An isoleucine on a helix near the C-terminus is the landmark of this site, where it lies among phenylalanines and leucines bordered by charged side chains. The target is a protein-tyrosine-phosphatase from Dehalogenimonas, and the binder is an 85-residue minibinder. All structures and outcomes here come from computation, and none from experiment.

Target sequence: MNKILFVCYANMCRSPMAEVLYKANMGRRQDEVQSCGTGAEDGCPASPGSVKAIARYQDNSGRPLSLRNHKSQALNHPLLKWADLVLTTDIGRSHSVRRFAPEEAYKVFTIGEFVGSGDQVPDPVGGTDADYQRCAKQLDDMTKLVASRLNDIENGRFTTEVASV

Starting binder: MSEEDRLKKEVVEVLAEVSGRPTDDKLAKEIYRKVKKRLSSYGIRMKKFALFGKNGYTGRKILLAKLNLESEDSGEKFNLNIFYA

Modelled complex:
Amino acid sequence: MNKILFVCYANMCRSPMAEVLYKANMGRRQDEVQSCGTGAEDGCPASPGSVKAIARYQDNSGRPLSLRNHKSQALNHPLLKWADLVLTTDIGRSHSVRRFAPEEAYKVFTIGEFVGSGDQVPDPVGGTDADYQRCAKQLDDMTKLVASRLNDIENGRFTTEVASV
Amino acid sequence: MSEEDRLKKEVVEVLAEVSGRPTDDKLAKEIYRKVKKRLSSYGIRMKKFALFGKNGYTGRKILLAKLNLESEDSGEKFNLNIFYA
């Protein structure tokens, strides 16, 4: 079980969608997931475009995913300390996190870096419903790859016995 | 700095020293030995150690170290998951 923090700019579109999509895509994994924004204000709802786009996807019970109760949160030190892994939408967000907390830089990756694609997630703000749907589709694919990569990493285990009683 | 933050820093420093080397049993034993030595100076016993990060992914190589630690003085437990690239 890992603690994963998704980071975008405002925590109203990309990172909230990534959070709920990862929860739907992690299969039997029991990871804890949160999201935040490097320039977020606390308490803002998810953007209407994101709420609409995410409803096309389903949780494990077949119910539409919802960001209706989402409240944005700003990047902060408690969240970074809570996180085992910090996954950002783009290299600019990774740079911002590393500047904010250089001591946490070792656990910061773009989602693309982590899954080996190199892709970044454009901000859909100011776009059409189709732009938000493309963003959600990209994050759906990328969060599936995150779960797969965590499984692949954990399958490459080396164990040193420490406490034989 | 909290005690947990200090322990994380020590483990991260060991991972940084070996960054870029092939991930194998030899490296895992070296990481274990170095971490054990550093943590013993704080009175911390390593109850479990596992290293992950070979095979099965593309792009930037990523290490995962999982540690279960216990303070010899207080009995306080620390469970660390450290991703490093």

That isoleucine is target I153, contacted at the start by binder F52, I62 and L64. Below, residues belong to the binder unless marked as the target's. Each design is built on the running best and compared with it.

## Design 1

The changes are D24P/Y32I/I62L. D24 grazes target F158, Y32 rests on target V162, and I62 meets target F109, F114 and I153.

Introduce them and what you get is a steep decline in predicted binding. No reliable pose emerges, so the cause cannot be traced.

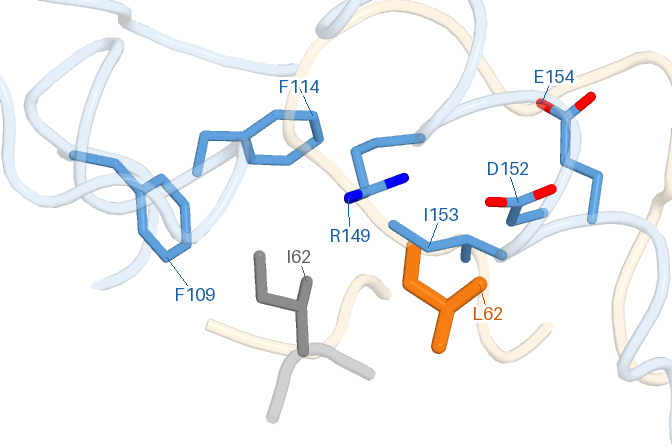
I62L overlaid on the earlier pose near target F109, F114 and I153, with the old side chain gray, the new orange and the target blue. Each close-up shows one of several predicted models, with close polar atoms joined by dashes; a bond that most other predictions lack is treated as absent in the text.

## Design 2

In V12M/A28R/R60N/L64V, V12 touches target Y106, A28 skims target F158 and T160, R60 lies near the like-charged target R98, and L64 contacts target I153.

With these in place, the modelled target is engaged far worse than by the running best. The binder's placement is too uncertain to show why.

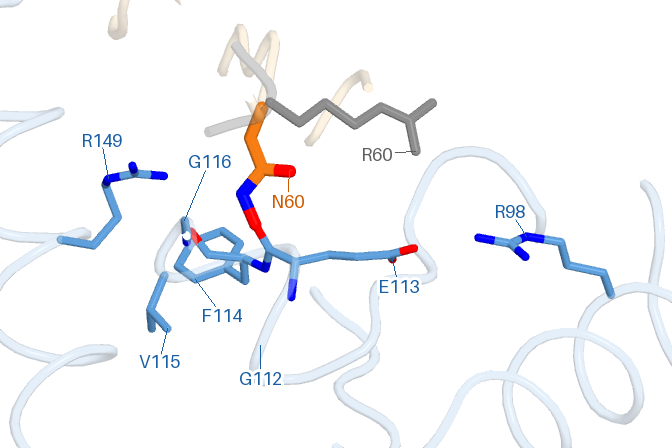
R60N near target R98 and E113.

## Design 3

Next is D25E/M46I/F52S/K54M. D25 brushes target F158, and M46 has no lasting contact. On the first strand, F52 covers target I153, E154, G156 and R157, while K54 meets target G156 and F158.

The set strengthens predicted binding and becomes the running best. The binder shifts: S52 touches target I153 and hydrogen-bonds to its backbone, and M54 lies against target F114, R149 and I153. N55 gains a backbone hydrogen bond with target R149, and Y57 another with target E113. E25 and I46 make no stable contact. An uncharged methionine plausibly suits this largely nonpolar patch, though no change is isolated.

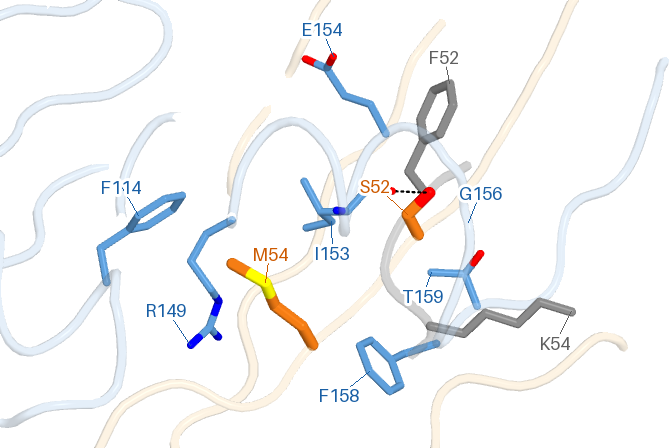
F52S/K54M beside target F114, R149 and I153.

## Design 4

N81Q/F83S alters the third strand. N81 hydrogen-bonds to target N2 and the backbone of target M1, and F83 nestles among target N2, D84, L85, F114 and L150.

With this pair, the binder's computed hold loosens greatly, and no dependable pose remains. Serine may leave empty the space the ring filled, but N81Q could also contribute.

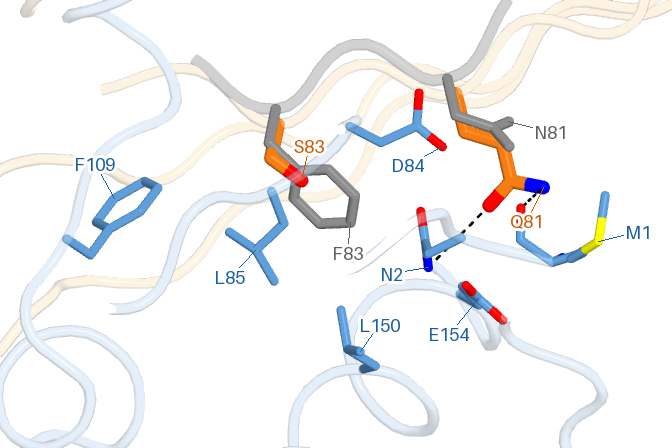
N81Q/F83S near target M1, N2, L85 and L150.

## Design 5

K8L/K29F/L64V/F83Y revisits F83 at target L85 and L150, and L64 at target I153. K8 lightly touches target K81 and Y106, while K29 has no regular partner.

These substitutions sharply reduce predicted affinity. Y83 keeps the ring's contacts and hydrogen-bonds to target N2, and V64 still reaches target I153. However, S52 stops packing against target I153, and R60 against target F109. Those losses may outweigh the added bond.

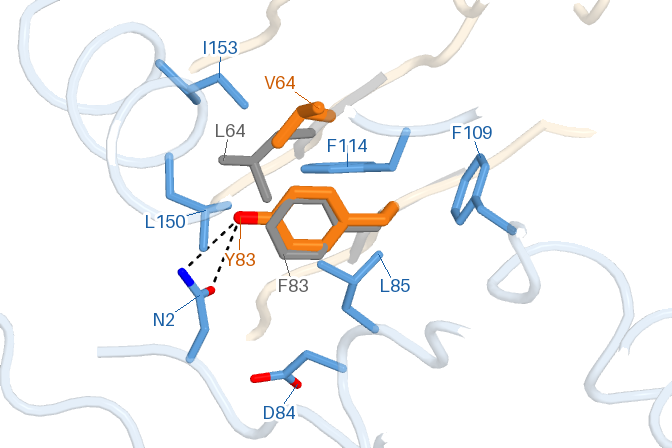
L64V/F83Y among target N2, L85, L150 and I153.

## Design 6

Consider M54P/R60K/N81S/A85S. M54 contacts target F114, R149 and I153, and N81 bonds to target M1 and N2. R60 salt-bridges to target E113, A85 shares a backbone hydrogen bond with target Y106, and both lean on target F109.

The result is a decline in predicted binding. P54 retains only target I153, the other new residues hardly reach the target, and the backbone bonds of N55 and Y57 disappear. Proline lacks an amide hydrogen and may distort the strand, while lysine keeps arginine's charge without reproducing its contacts.

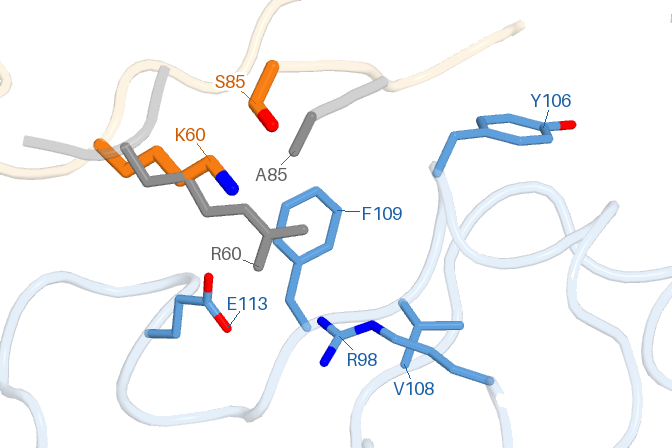
R60K/A85S near target Y106, F109 and E113.

## Design 7

V12A/A28N changes both helices, where V12 sits against target Y106 and A28 just reaches target T160.

With the pair in place, predicted engagement is far worse. Yet A12 keeps its contact, N28 touches target F158 and hydrogen-bonds to target T160, and K8 gains a salt bridge to target D84. R60 leaves target F109, but the contacts hardly explain so large a drop.

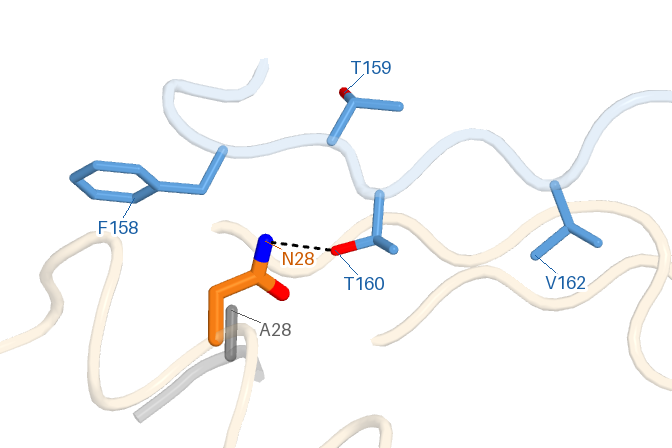
A28N beside target F158 and T160.

## Design 8

In K29R/M54W/Y57K, K29 has no steady partner and M54 lies on target F114, R149 and I153. Y57 bonds to the backbone of target E113 and covers target G116 through G118.

The combination weakens modelled binding. W54 trades target F114 for target D152, K57 loses contact, and S52 and N55 lose their hydrogen bonds. Tryptophan may be too bulky here, or losing the tyrosine may be responsible.

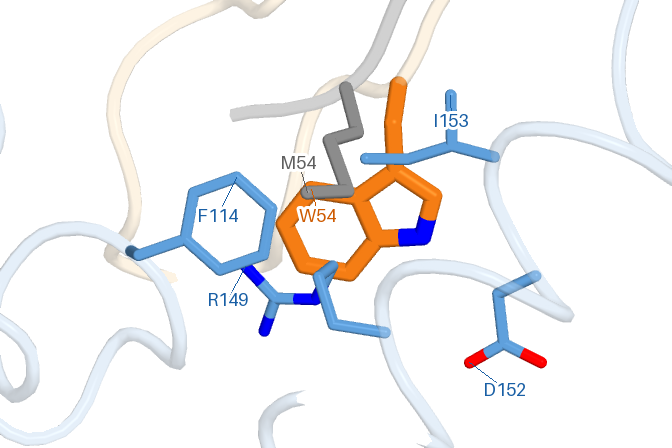
M54W with target F114, R149, D152 and I153.

## Design 9

Y32H/S52Y/R60L/N81D replaces Y32, currently without a stable contact, along with the polar links from S52 to target I153, R60 to target E113, and N81 to target M1 and N2.

The predicted hold loosens drastically, with no trustworthy pose. Leucine cannot form a salt bridge, and aspartate might be repelled by nearby target D84, but both explanations are conjecture.

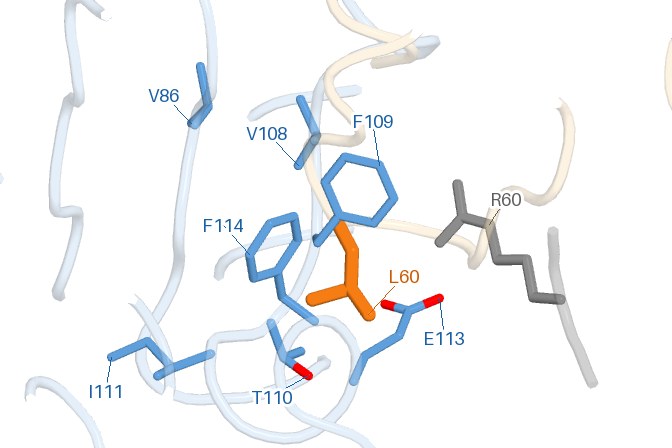
R60L overlaid on the earlier pose near target F109 and E113.

## Design 10

In K47L/S52H/G53P/F83L, K47 grazes target S164 and G53 grazes target I153. S52 bonds to target I153, and F83 sits at target L85 and L150.

These substitutions greatly reduce computed affinity. The binder moves, bringing H52 to target E161, P53 to target V162, and L83 to target M1, F109 and F114. The backbone bonds of N55 and Y57 vanish. A larger side chain followed by proline may dislodge the strand.

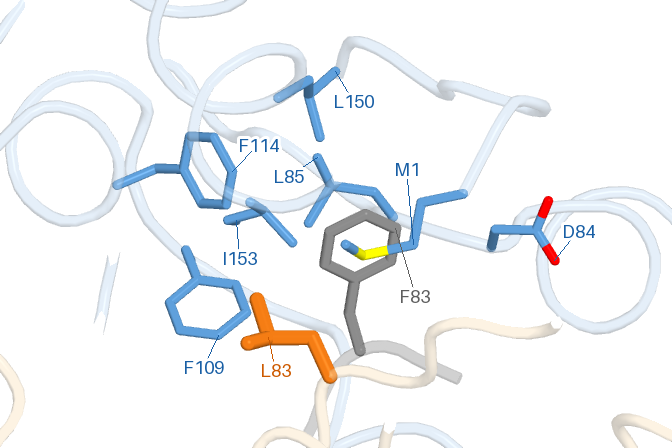
F83L among target M1, F109 and F114.

## Design 11

Now take L51Y/G56N/F83M. L51 has no persistent contact, G56 skims target E113, G116 and R149, and F83 spans target N2, D84, L85, F114 and L150.

Introduce these and predicted binding falls steeply. Y51 bonds to the backbone of target F158 and N56 to that of target E113, but N55 and Y57 lose their backbone bonds. M83 retains only target L85, suggesting that a flexible chain fills this space less well than a ring.

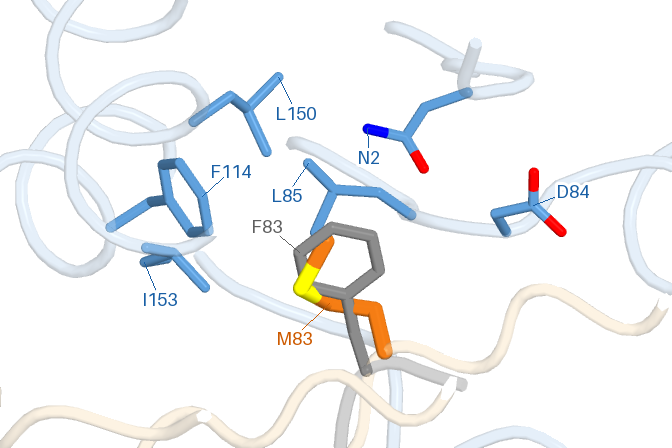
F83M near target L85, F114 and L150.

## Design 12

E25D/A50R changes two residues that have no consistent target contact.

With both in place, the modelled target is engaged about as well as by the running best, which is retained. D25 touches target T160 and R50 touches target T159. Such peripheral contacts apparently add little.

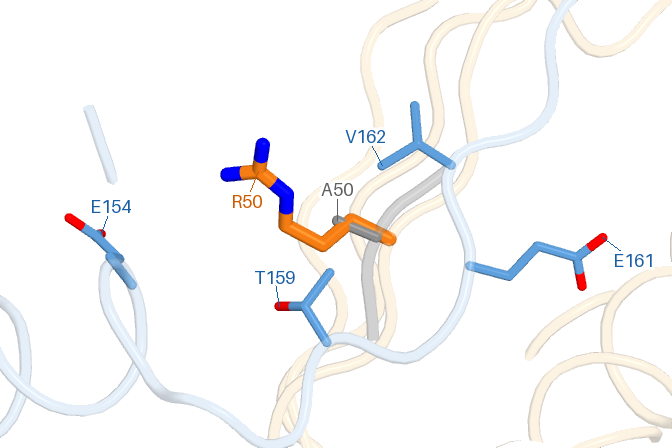
A50R beside target T159.

## Design 13

G53A/G56L replaces two glycines in the first strand. G53 is just within reach of target I153, and G56 of target E113, G116 and R149.

The pair strengthens predicted binding and is carried forward. A53 remains marginal, while L56 settles against target F109 and E113. This added nonpolar contact probably outweighs Y57's lost backbone bond and F83's lost contact with target F114. Removing glycines may also stiffen the strand.

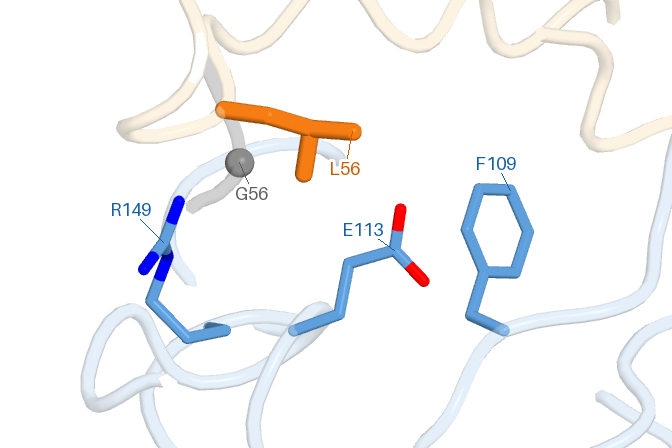
G56L with target F109, E113 and R149.

## Design 14

In E25K/M54K/N55D/L56P, E25 has no lasting partner. M54 meets target F114, R149 and I153, N55 has a backbone bond with target R149, and L56 meets target F109 and E113.

The computed hold becomes far looser. K25 reaches target F158, but K54 and P56 lose contact and D55 only brushes the target. Losing both nonpolar contacts is a likely cause, and lysine near target R149 may add repulsion.

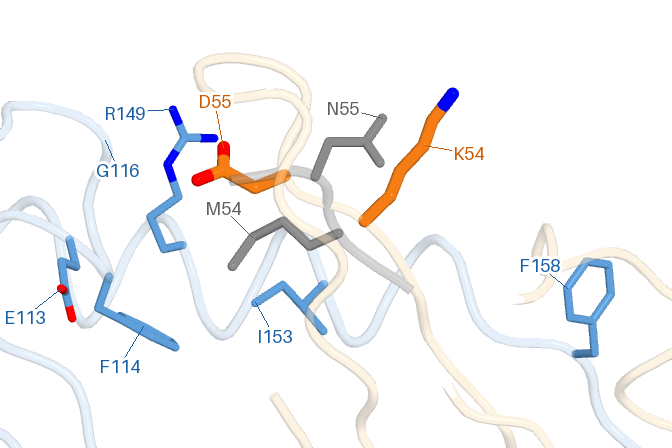
M54K/N55D near target F114, R149 and I153.

## Design 15

Y57I/I62L/K66R follows. Y57 lies over target G116 and G118, I62 meets target F109, F114 and I153, and K66 scarcely touches target E154.

These substitutions enhance predicted affinity, giving a new running best. I57 keeps target G116, L62 keeps all of isoleucine's partners, and R66 lies against target E154, bonding to its backbone. T58 hydrogen-bonds to target E113 and R60 to the backbone of target V108. These polar links may more than replace N55's backbone bond and M54's contact with target F114, both lost. I62L, also present in design 1, is evidently tolerated in this setting.

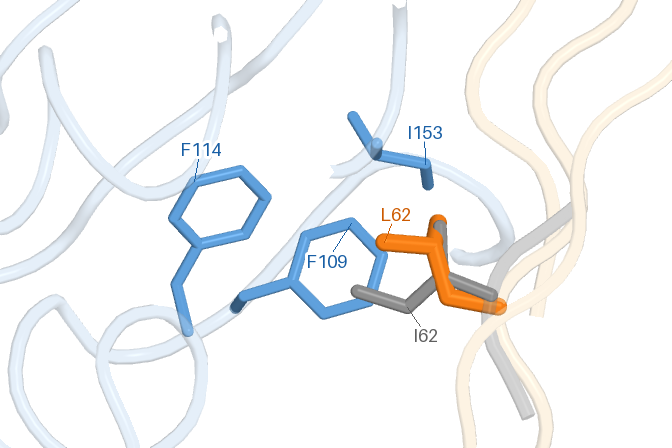
I62L against target F109, F114 and I153.

## Design 16

In D24T/K48G/A53L, D24 skims target F158, K48 skims target E161, and A53 has no regular contact.

What you get is a large decline in predicted binding. T24 and G48 lack contacts, L53 grazes target T160, and Y32 leaves target V162. Glycine might destabilize the strand, but the contacts explain little.

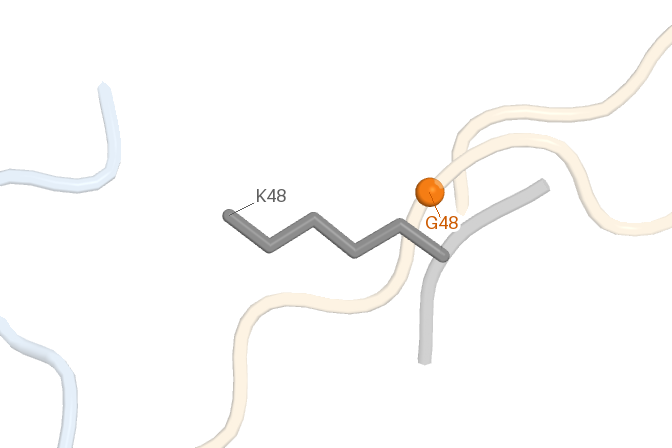
K48G with the old binder overlaid on the new pose and no target residue close enough to draw.

## Design 17

In E4A/R45Q/F49I/L51M, R45 rests on target V165, while E4, F49 and L51 brush target K3, T160 and F158, respectively.

With these in place, predicted engagement is much worse, and no credible pose is found. Such sparse contacts do not explain this; the binder's own fold may be affected.

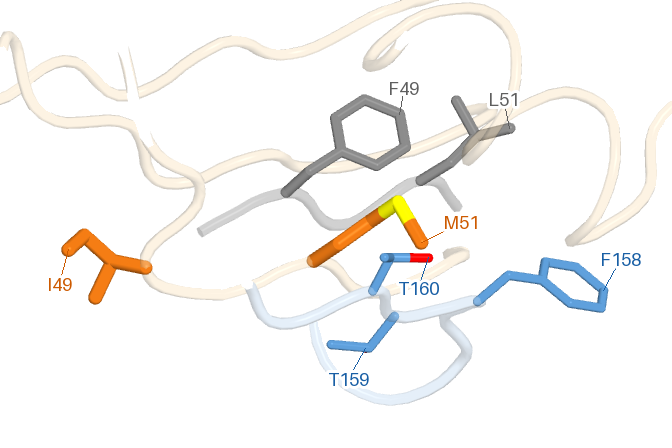
F49I/L51M overlaid on the earlier pose near target F158 and T160.

## Design 18

In E25R/K47Y/S52E/F83W, E25 grazes target F158 and K47 touches target S164. S52 bonds to target I153, and F83 meets target N2, D84, L85 and L150.

The set greatly weakens modelled binding. R25 and Y47 make no stable contact, and E52 loses serine's hydrogen bond. W83 bonds to target N2 and extends to target I153, which L62 no longer touches. The larger ring may crowd its neighbour, although S52E could matter as much.

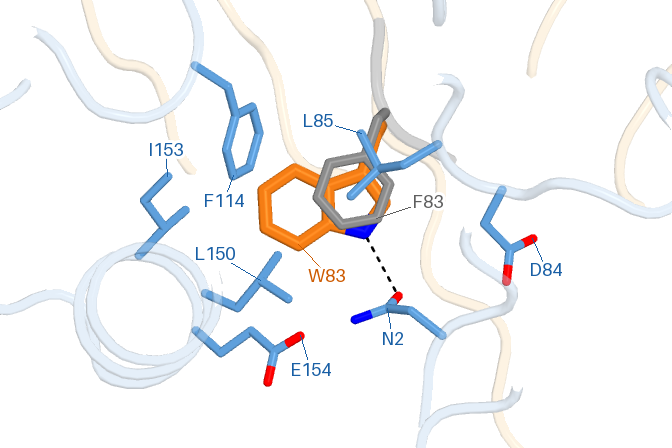
F83W among target N2, L85, L150 and I153.

## What the target wants

The best overall is design 15, carrying D25E/M46I/F52S/G53A/K54M/G56L/Y57I/I62L/K66R. It has a confidently modelled interface and is predicted to bind far better than the start.

Final binder: MSEEDRLKKEVVEVLAEVSGRPTDEKLAKEIYRKVKKRLSSYGIRIKKFALSAMNLITGRKLLLARLNLESEDSGEKFNLNIFYA

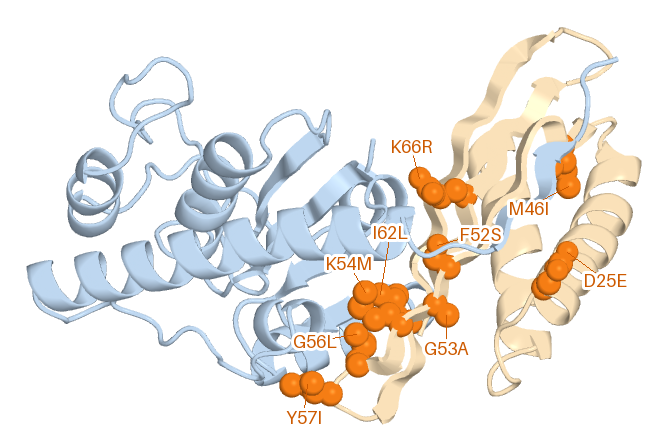
The final complex, with the target pale blue, the binder pale orange and the changed side chains as orange spheres.

The predictions favor nonpolar side chains across target F109, F114 and I153, supplied by M54, L56, L62 and L64. They favor phenylalanine at binder position 83, against target L85 and L150: every design replacing it fares far worse, though always with other changes present. V12 and Y84 add contact with target Y106.

Around this core, they favor well-placed hydrogen-bonding groups: a small serine at 52 for the backbone of target I153, T58 and R60 for target E113, R66 for the backbone of target E154, and N81 for target M1 and N2.

Since the changes came in groups, the cautions are inferences. The predictions argue against proline in the first strand, large residues at 52, lysine or tryptophan at 54, and shortening L64. They also discourage adding peripheral contacts or extra hydrogen bonds at the expense of the central packing.